The starting design is a 65-residue minibinder that lays two helices against a conjugal transfer protein from Enterococcaceae, or possibly one domain of it. All structures and binding effects described here are model predictions, not experimental findings.

Target: MVIIKNPTISSIPTKSKYKPKVSDSDDTVDAKTTEEIDSFLKRFFKLYPKTNEKKLSYYVTNRALKPINKEYQFLELTSSNYSIKNNQIITQISVKYLDPLTKTIQISEFNLVLQKFKNWIIVK

Starting design: NNEELEEDERELYMLLEMVKMLVQIVIYMEKHGKYSKKEIEAVYSLINDLQERANILMKRIEAAQ

Here is the predicted structure of the unmutated complex.
Amino acid sequence: MVIIKNPTISSIPTKSKYKPKVSDSDDTVDAKTTEEIDSFLKRFFKLYPKTNEKKLSYYVTNRALKPINKEYQFLELTSSNYSIKNNQIITQISVKYLDPLTKTIQISEFNLVLQKFKNWIIVK
Amino acid sequence: NNEELEEDERELYMLLEMVKMLVQIVIYMEKHGKYSKKEIEAVYSLINDLQERANILMKRIEAAQ
């Protein structure tokens, strides 16, 4: 196993100053689609702590996710794994949130299924 | 104009509900394999049209803030 794969322990200061260029590609999802999904999920998870059920329905069908009603601040997607099955994207992600009251980091894991129409939607 | 804004919000809600129903329908159709490619594509086209209309309404509602 090469140190290039995550987690990279010896990714030293110069690397921490620059984003690592090595990415873990999804097994069947091309780079353009991966960027679309990353952008969609970042937008969604920025909204998710603040949203209600009506606003959530724009992004999510069939009550696949419930509102959390917490004032968490989105920081980043810490890992993402995408694969394609039957026109759907099977998604495993970890989301890093900051709780601004306690100054603590929360990492939440989500297993989602996405589908693209005119807009991306979380279907499961 | 509050009346136009309320009408736009009501229409947006209706469009989103129709999208939710059609998405569940197309997922069912794809899973069960009894439907032609043309039939499935027609449902996708409806969903896409409704989402485009919803996107337009969202922009109008946000601009009227």

Along the binder's first helix, Leu16 rests on the target's Tyr58, Lys20 and Gln24 meet the loop around Thr61, and Ile27 lies against Val123. Both helices surround the target's Phe117, using Val23, Val26, Tyr44, Ile47 and Asn48. On the second helix, Asn48, Gln51, Glu52 and Asn55 make polar contacts with the target's Lys118 and Asn119, while Met58 reaches Tyr58.

## Tryptophan at 44

What happens when Y44W and E52I go into the starting design?

Result: The mutant ranks far lower, and the model cannot place it reliably. In the starting design, Tyr44 hydrogen-bonds to the target's Gln115 and leans on Phe117, while Glu52 forms a salt bridge with Lys118. Tryptophan adds bulk and isoleucine removes the charge, so either could be responsible.

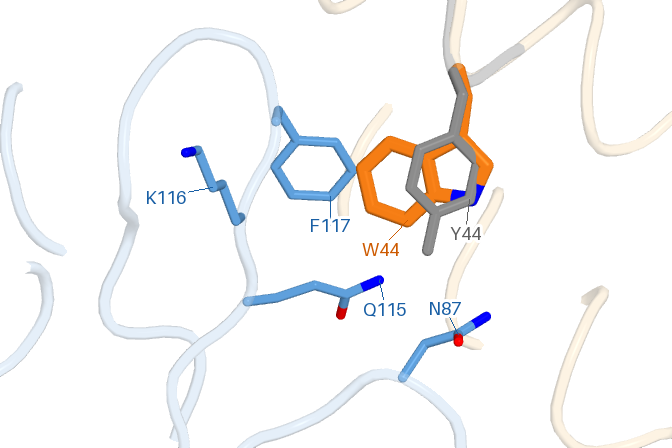
Y44W overlaid on the starting pose near the target's Gln115 and Phe117, with the old side chain gray, the new one orange and target residues blue. Dashes in these pictures mark polar contacts in a single prediction; the text goes by what most predictions agree on, which may be fewer bonds.

## Lysine at 44

How does the starting design respond to Y44K and I56V?

Result: It is predicted to bind better, and this mutant becomes the running best. Lys44 gives up the hydrogen bond to Gln115 but still lies against the target's Phe117, so an aromatic ring seems unnecessary here. Position 56 has no lasting target contact before or after, though its share of the gain cannot be separated out.

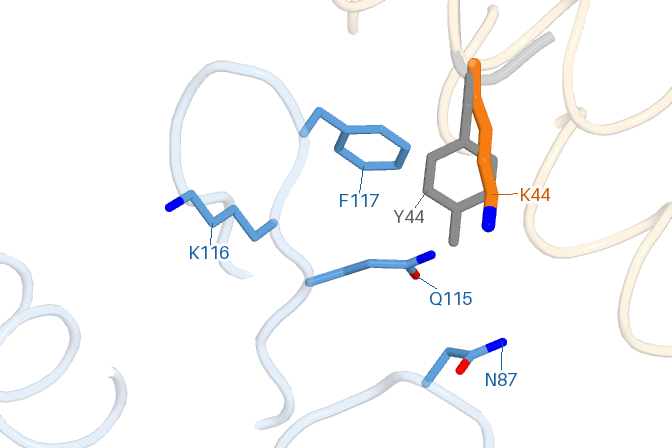
Y44K beside the target's Asn87, Gln115 and Phe117.

## Glutamine at 31

Does K31Q change anything?

Result: The ranking is essentially unchanged, and the substitution is not kept. Neither lysine nor glutamine settles against the target, which probably explains why losing this charge matters so little.

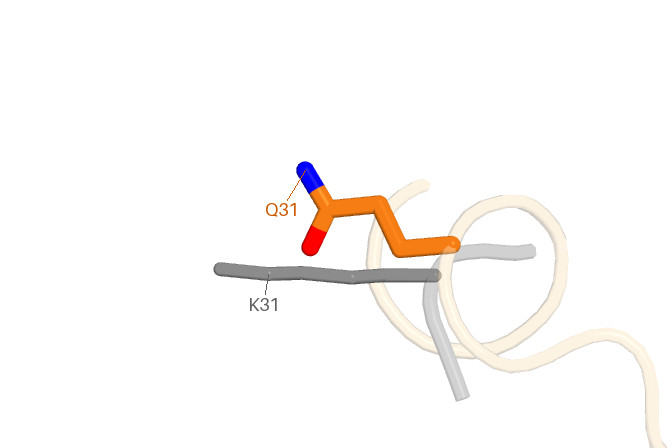
K31Q, with no target residue close enough to draw.

## Positions 23, 51 and 52

What do V23L, Q51H and E52D do together?

Result: They are expected to reduce affinity sharply, and no dependable pose emerges. In the running best, Val23 sits on the target's Phe117, Gln51 hydrogen-bonds to the backbone of Lys118 and Asn119, and Glu52 only grazes Lys118. A larger leucine may crowd the interface, or histidine's rigid ring may miss those backbone bonds.

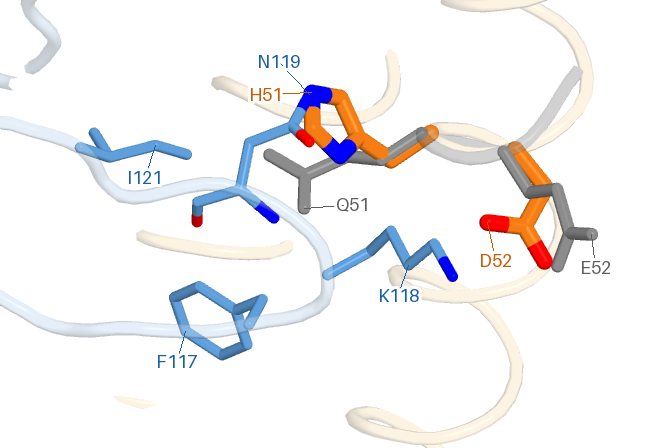
Q51H and E52D overlaid on the earlier pose, near the target's Phe117, Lys118 and Asn119.

## Positions 17, 26 and 30

How does a mutant with E17Q, V26A and E30R fare?

Result: It ranks lower. Glu30, which in the running best hydrogen-bonds to the target's Gln115, becomes an arginine resting on Asn87. Ala26 loses valine's light touch on Gln115 and Phe117, and position 17 stays out of contact. The binder's Val23 picks up Thr61, but that apparently does not cover the losses.

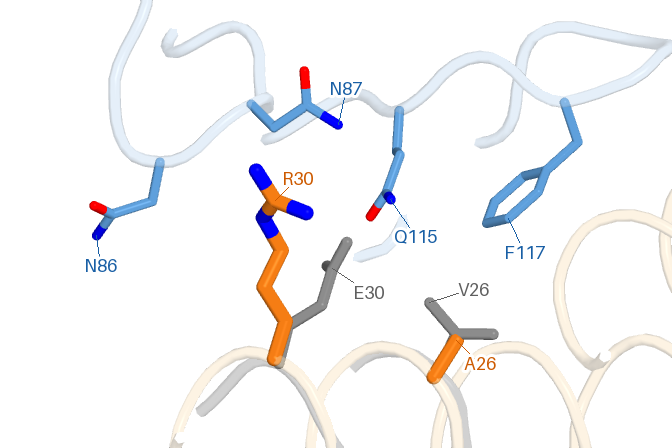
E30R and V26A near the target's Asn87, Gln115 and Phe117.

## Two aspartates and a glutamine

What is the effect of E17D, E30D and K44Q?

Result: The predicted effect is positive, and all three pass into the running best. The contacts offer little explanation. Asp30 only brushes the target's Gln115 where glutamate made a hydrogen bond, Gln44 touches Phe117 more lightly than lysine did, and Asp17 has no partner. Elsewhere, the binder's Gln24 loosens from Asn62, while Asn55 gains a hydrogen bond to the target's Tyr58, which may help.

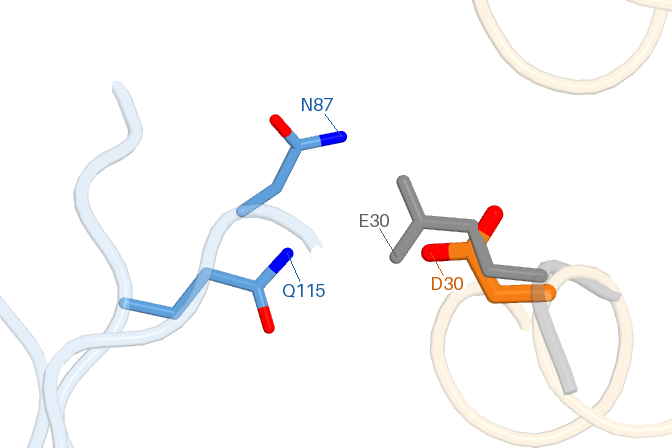
E30D beside the target's Asn87 and Gln115.

## Positions 47, 51 and 52

Where do I47V, Q51D and E52R leave the design?

Result: Far below the running best, with its placement uncertain. Valine trims a side chain that lay on the target's Phe117. Aspartate is shorter than Gln51 and cannot donate a hydrogen bond to the target backbone, and arginine puts a positive charge where Glu52 paired with Lys118. Any of these could contribute.

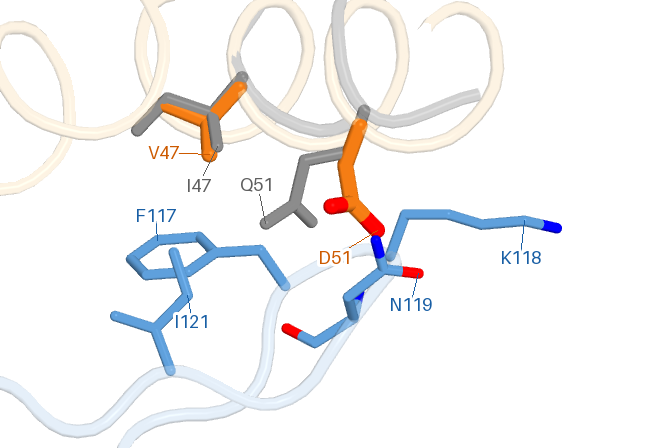
Q51D and I47V overlaid on the earlier pose, near the target's Phe117, Lys118 and Asn119.

## Positions 24, 54 and 55

What follows from Q24G, A54E and N55D?

Result: This mutant is predicted to bind worse. Asp55 keeps a hydrogen bond to the target's Asn119 and forms a salt bridge with Lys118, but Glu52 loses its own bridge to that lysine, and the bond from position 55 to Tyr58 disappears. Gly24 drops faint contacts with Thr61 and Asn62 and may weaken the helix. Glu54 finds no partner.

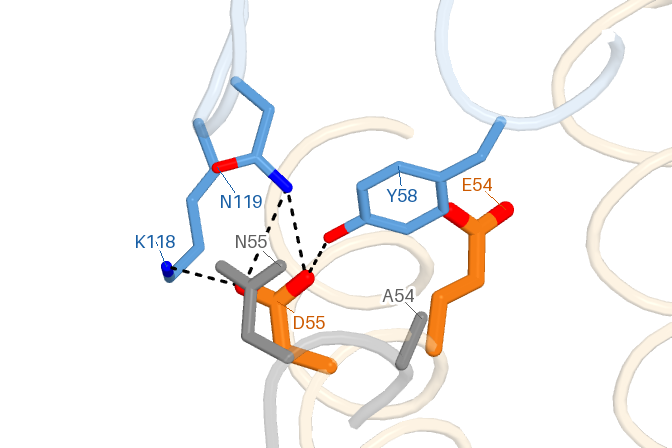
N55D and A54E near the target's Tyr58, Lys118 and Asn119.

## Positions 24 and 51

How do Q24R and Q51E compare with the running best?

Result: The predicted effect is strongly negative, with no trustworthy pose. Gln24 had only skimmed the target's Thr61 and Asn62, so suspicion falls more on position 51. Glutamate has glutamine's shape but lacks the amide NH₂ that can donate to backbone carbonyls. Arg24 may still play a part.

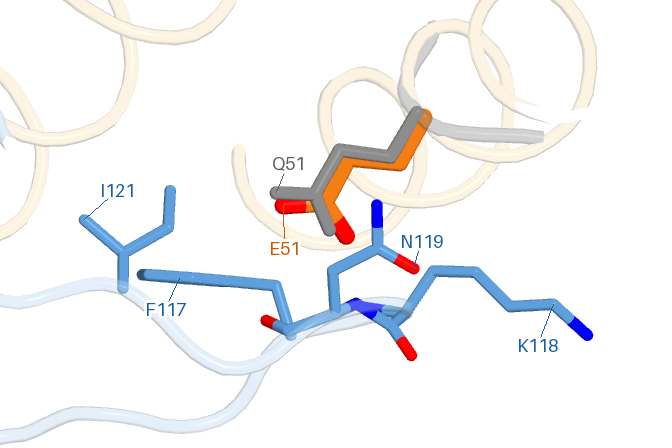
Q51E overlaid on the earlier pose, near the target's Lys118 and Asn119.

## Positions 24, 47 and 52

What about Q24E, I47L and E52H?

Result: The ranking falls a long way, and the binding mode is unresolved. Histidine is a poor stand-in for Glu52 in the salt bridge with the target's Lys118. Leucine also reshapes the surface facing Phe117, and Glu24 brings a charge near Thr61 and Asn62, so the cause remains open.

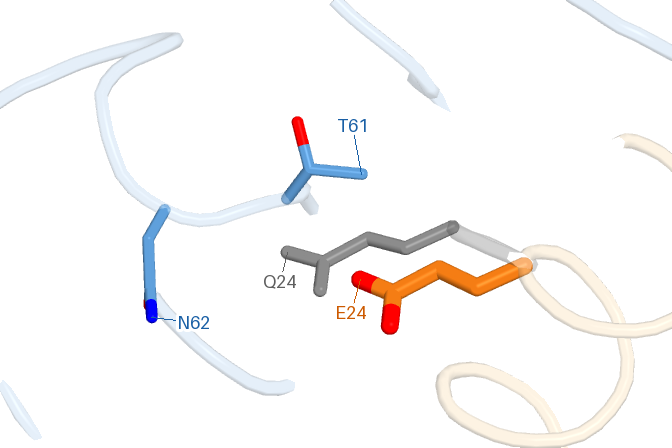
Q24E near the target's Thr61 and Asn62.

## Positions 19 and 27

What comes of pairing V19M with I27H?

Result: Affinity is expected to drop steeply, and the model finds no convincing arrangement. Ile27 had made a hydrophobic contact with the target's Val123, which a polar histidine may suit poorly. Val19 had just reached the target's Ile121, and the longer methionine may not fit.

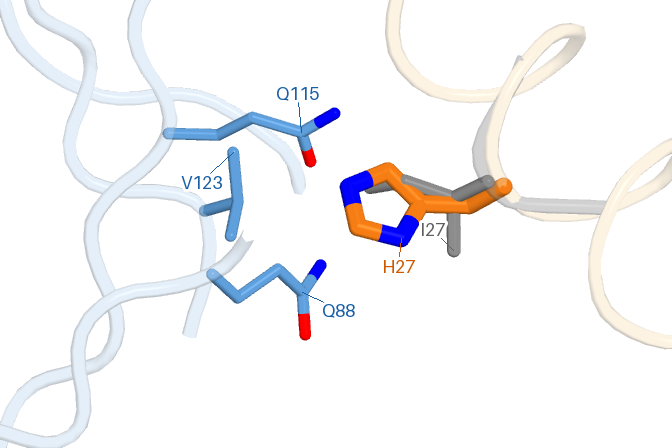
I27H overlaid on the earlier pose, near the target's Gln88, Gln115 and Val123.

## Alanine at 44

What does Q44A do on its own?

Result: The mutant ranks lower. Ala44 actually sits against the target's Phe117, which glutamine only brushed, so the contacts do not explain the decline. The comparison does show that the model prefers glutamine to alanine here.

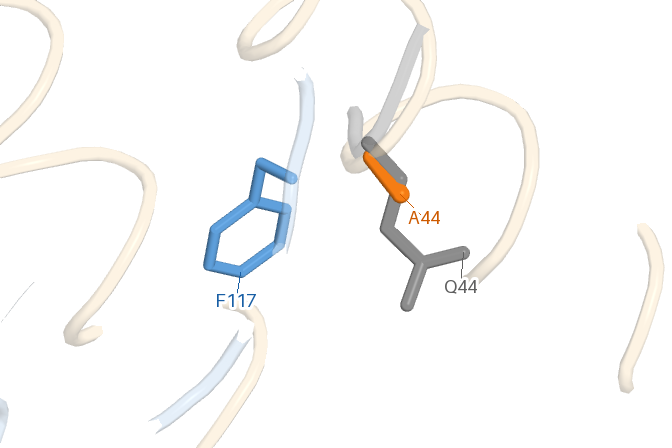
Q44A beside the target's Phe117.

## Histidine at 20

How does K20H affect the design?

Result: It is expected to enhance affinity, and it joins the running best. Lys20 simply rested on the target's Thr61. His20 keeps that contact, adds one with Ser57, and hydrogen-bonds to the backbone of Ser57 and Val60. The compact ring, able to donate and accept hydrogen bonds, appears to suit this helix-to-loop junction better than a flexible lysine.

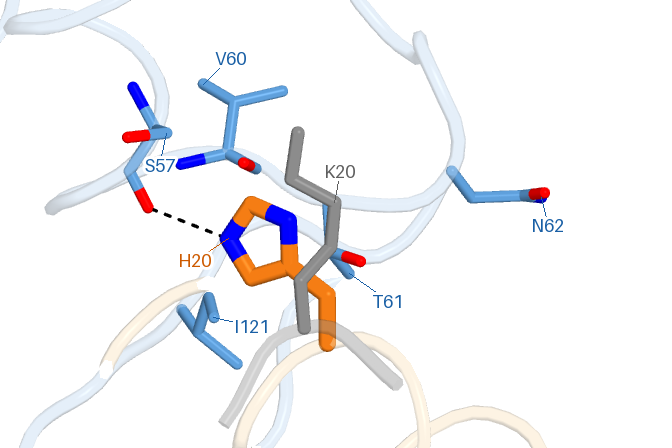
K20H among the target's Ser57, Val60, Thr61 and Asn62.

## Positions 48, 51 and 54

What happens with N48E, Q51T and A54S?

Result: Predicted binding is much worse, and the pose cannot be trusted. Asn48 and Gln51 both hydrogen-bonded to the backbone of the target's Lys118–Asn119 loop. Glutamate loses the amide and threonine has less reach, so both links may fail. Ser54 replaces an alanine that was only just in contact with Tyr58.

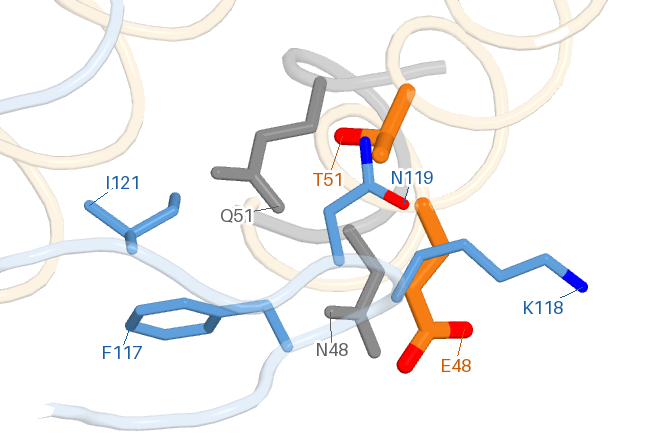
Q51T and N48E near the target's Phe117, Lys118 and Asn119.

## Glutamine at 16

What difference does L16Q make?

Result: This single substitution ranks far lower. Gln16 still lies against the target's Tyr58, as leucine did, so the problem is probably chemical. A polar amide against an aromatic ring gives up hydrophobic packing and may be partly buried without a hydrogen-bond partner.

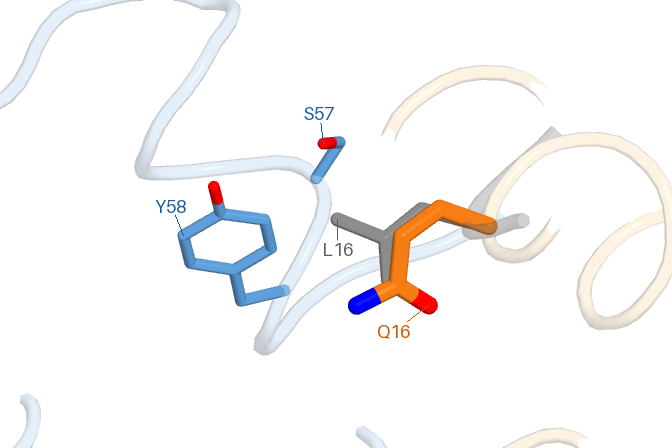
L16Q beside the target's Ser57 and Tyr58.

## Leucine at 54

How does the model judge A54L?

Result: The predicted effect is negative. Leu54 presses on the target's Tyr58, which alanine hardly reached, and the binder's Leu16 gains a contact with Ser57. These additions do not account for the decline, although the extra bulk might strain the fit around Tyr58.

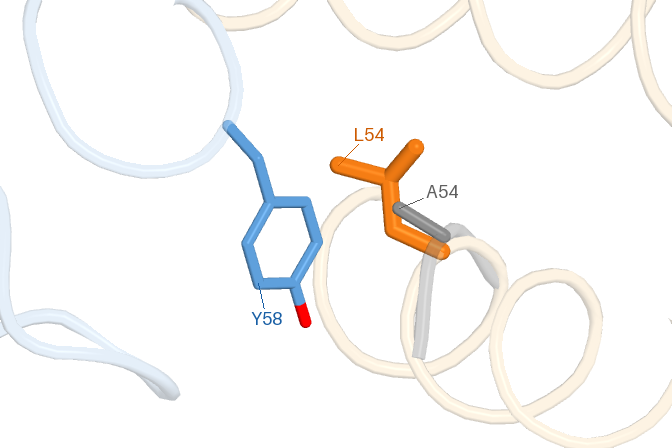
A54L beside the target's Tyr58.

## Positions 12, 47 and 58

What do L12Y, I47L and M58I bring?

Result: Together they are expected to reduce affinity. Tyr12 makes fuller contact with the target's Tyr58 than leucine did, but the binder's Ile58 loses the hold that methionine had on that ring, perhaps for lack of reach. Leu47 stays on Phe117, so leucine here can at least coexist with a defined pose.

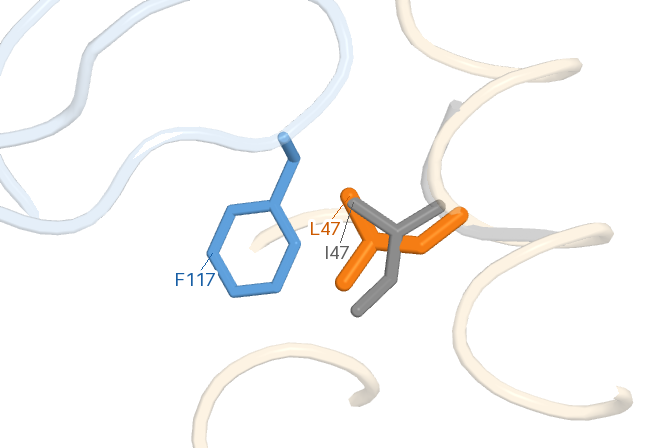
I47L beside the target's Phe117.

## Positions 23, 26 and 58

How do V23E, V26L and M58W turn out?

Result: The mutant ranks much lower and has no reliable pose. Glu23 puts a charge where valine met the target's Phe117, a likely penalty. Leu26 adds bulk near the same ring, and Trp58 is far larger than the methionine that lay on the target's Tyr58. Their separate costs are unknown.

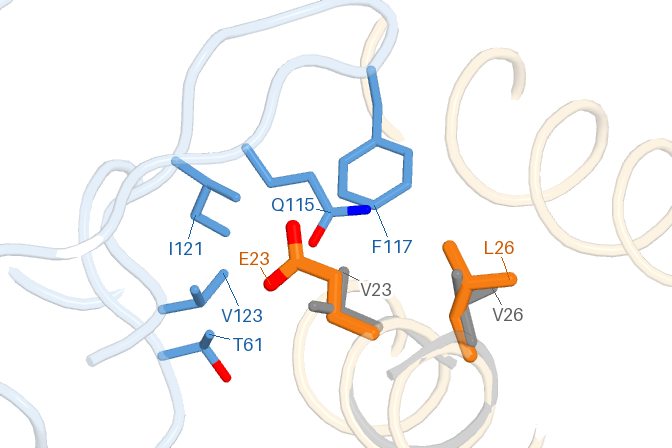
V23E and V26L overlaid on the earlier pose, near the target's Thr61, Phe117 and Val123.

## What this target wants

The best design overall is the K20H mutant, which also carries E17D, E30D, Y44Q and I56V relative to the start. It ranks far higher than the starting design, and its interface is predicted with confidence.

Final design: NNEELEEDERELYMLLDMVHMLVQIVIYMDKHGKYSKKEIEAVQSLINDLQERANVLMKRIEAAQ

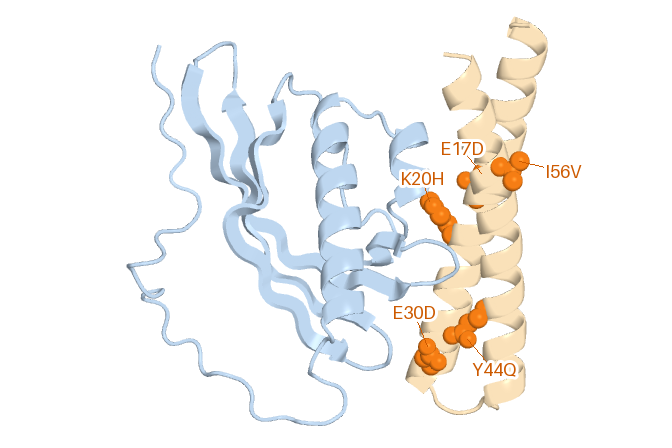
The final complex, with the target pale blue, the binder pale orange and the side chains that differ from the start as orange spheres.

The predictions favor hydrophobic side chains of moderate size on the target's nonpolar patches: Leu16 and Met58 on Tyr58, Val23 and Ile47 on Phe117, and Ile27 on Val123. The evidence is clearest for Leu16, since the others were only changed in combination.

They also favor polar groups that reach the target's backbone. His20 does this at Ser57 and Val60, and the amides of Asn48 and Gln51 do it along the Lys118–Asn119 loop. Glu52 pairs with Lys118, while Asn55 links Tyr58 and Asn119. Every mutant that replaces Gln51 or Glu52 ranks far lower, although each carries other substitutions too.

The model prefers to avoid glutamine at 16, alanine at 44 and leucine at 54, and, less certainly, charged or polar replacements at 23 and 27. Extra contact alone is no guide to a better rank here, whereas well-matched hydrophobic packing and backbone hydrogen bonds are what the predictions appear to reward.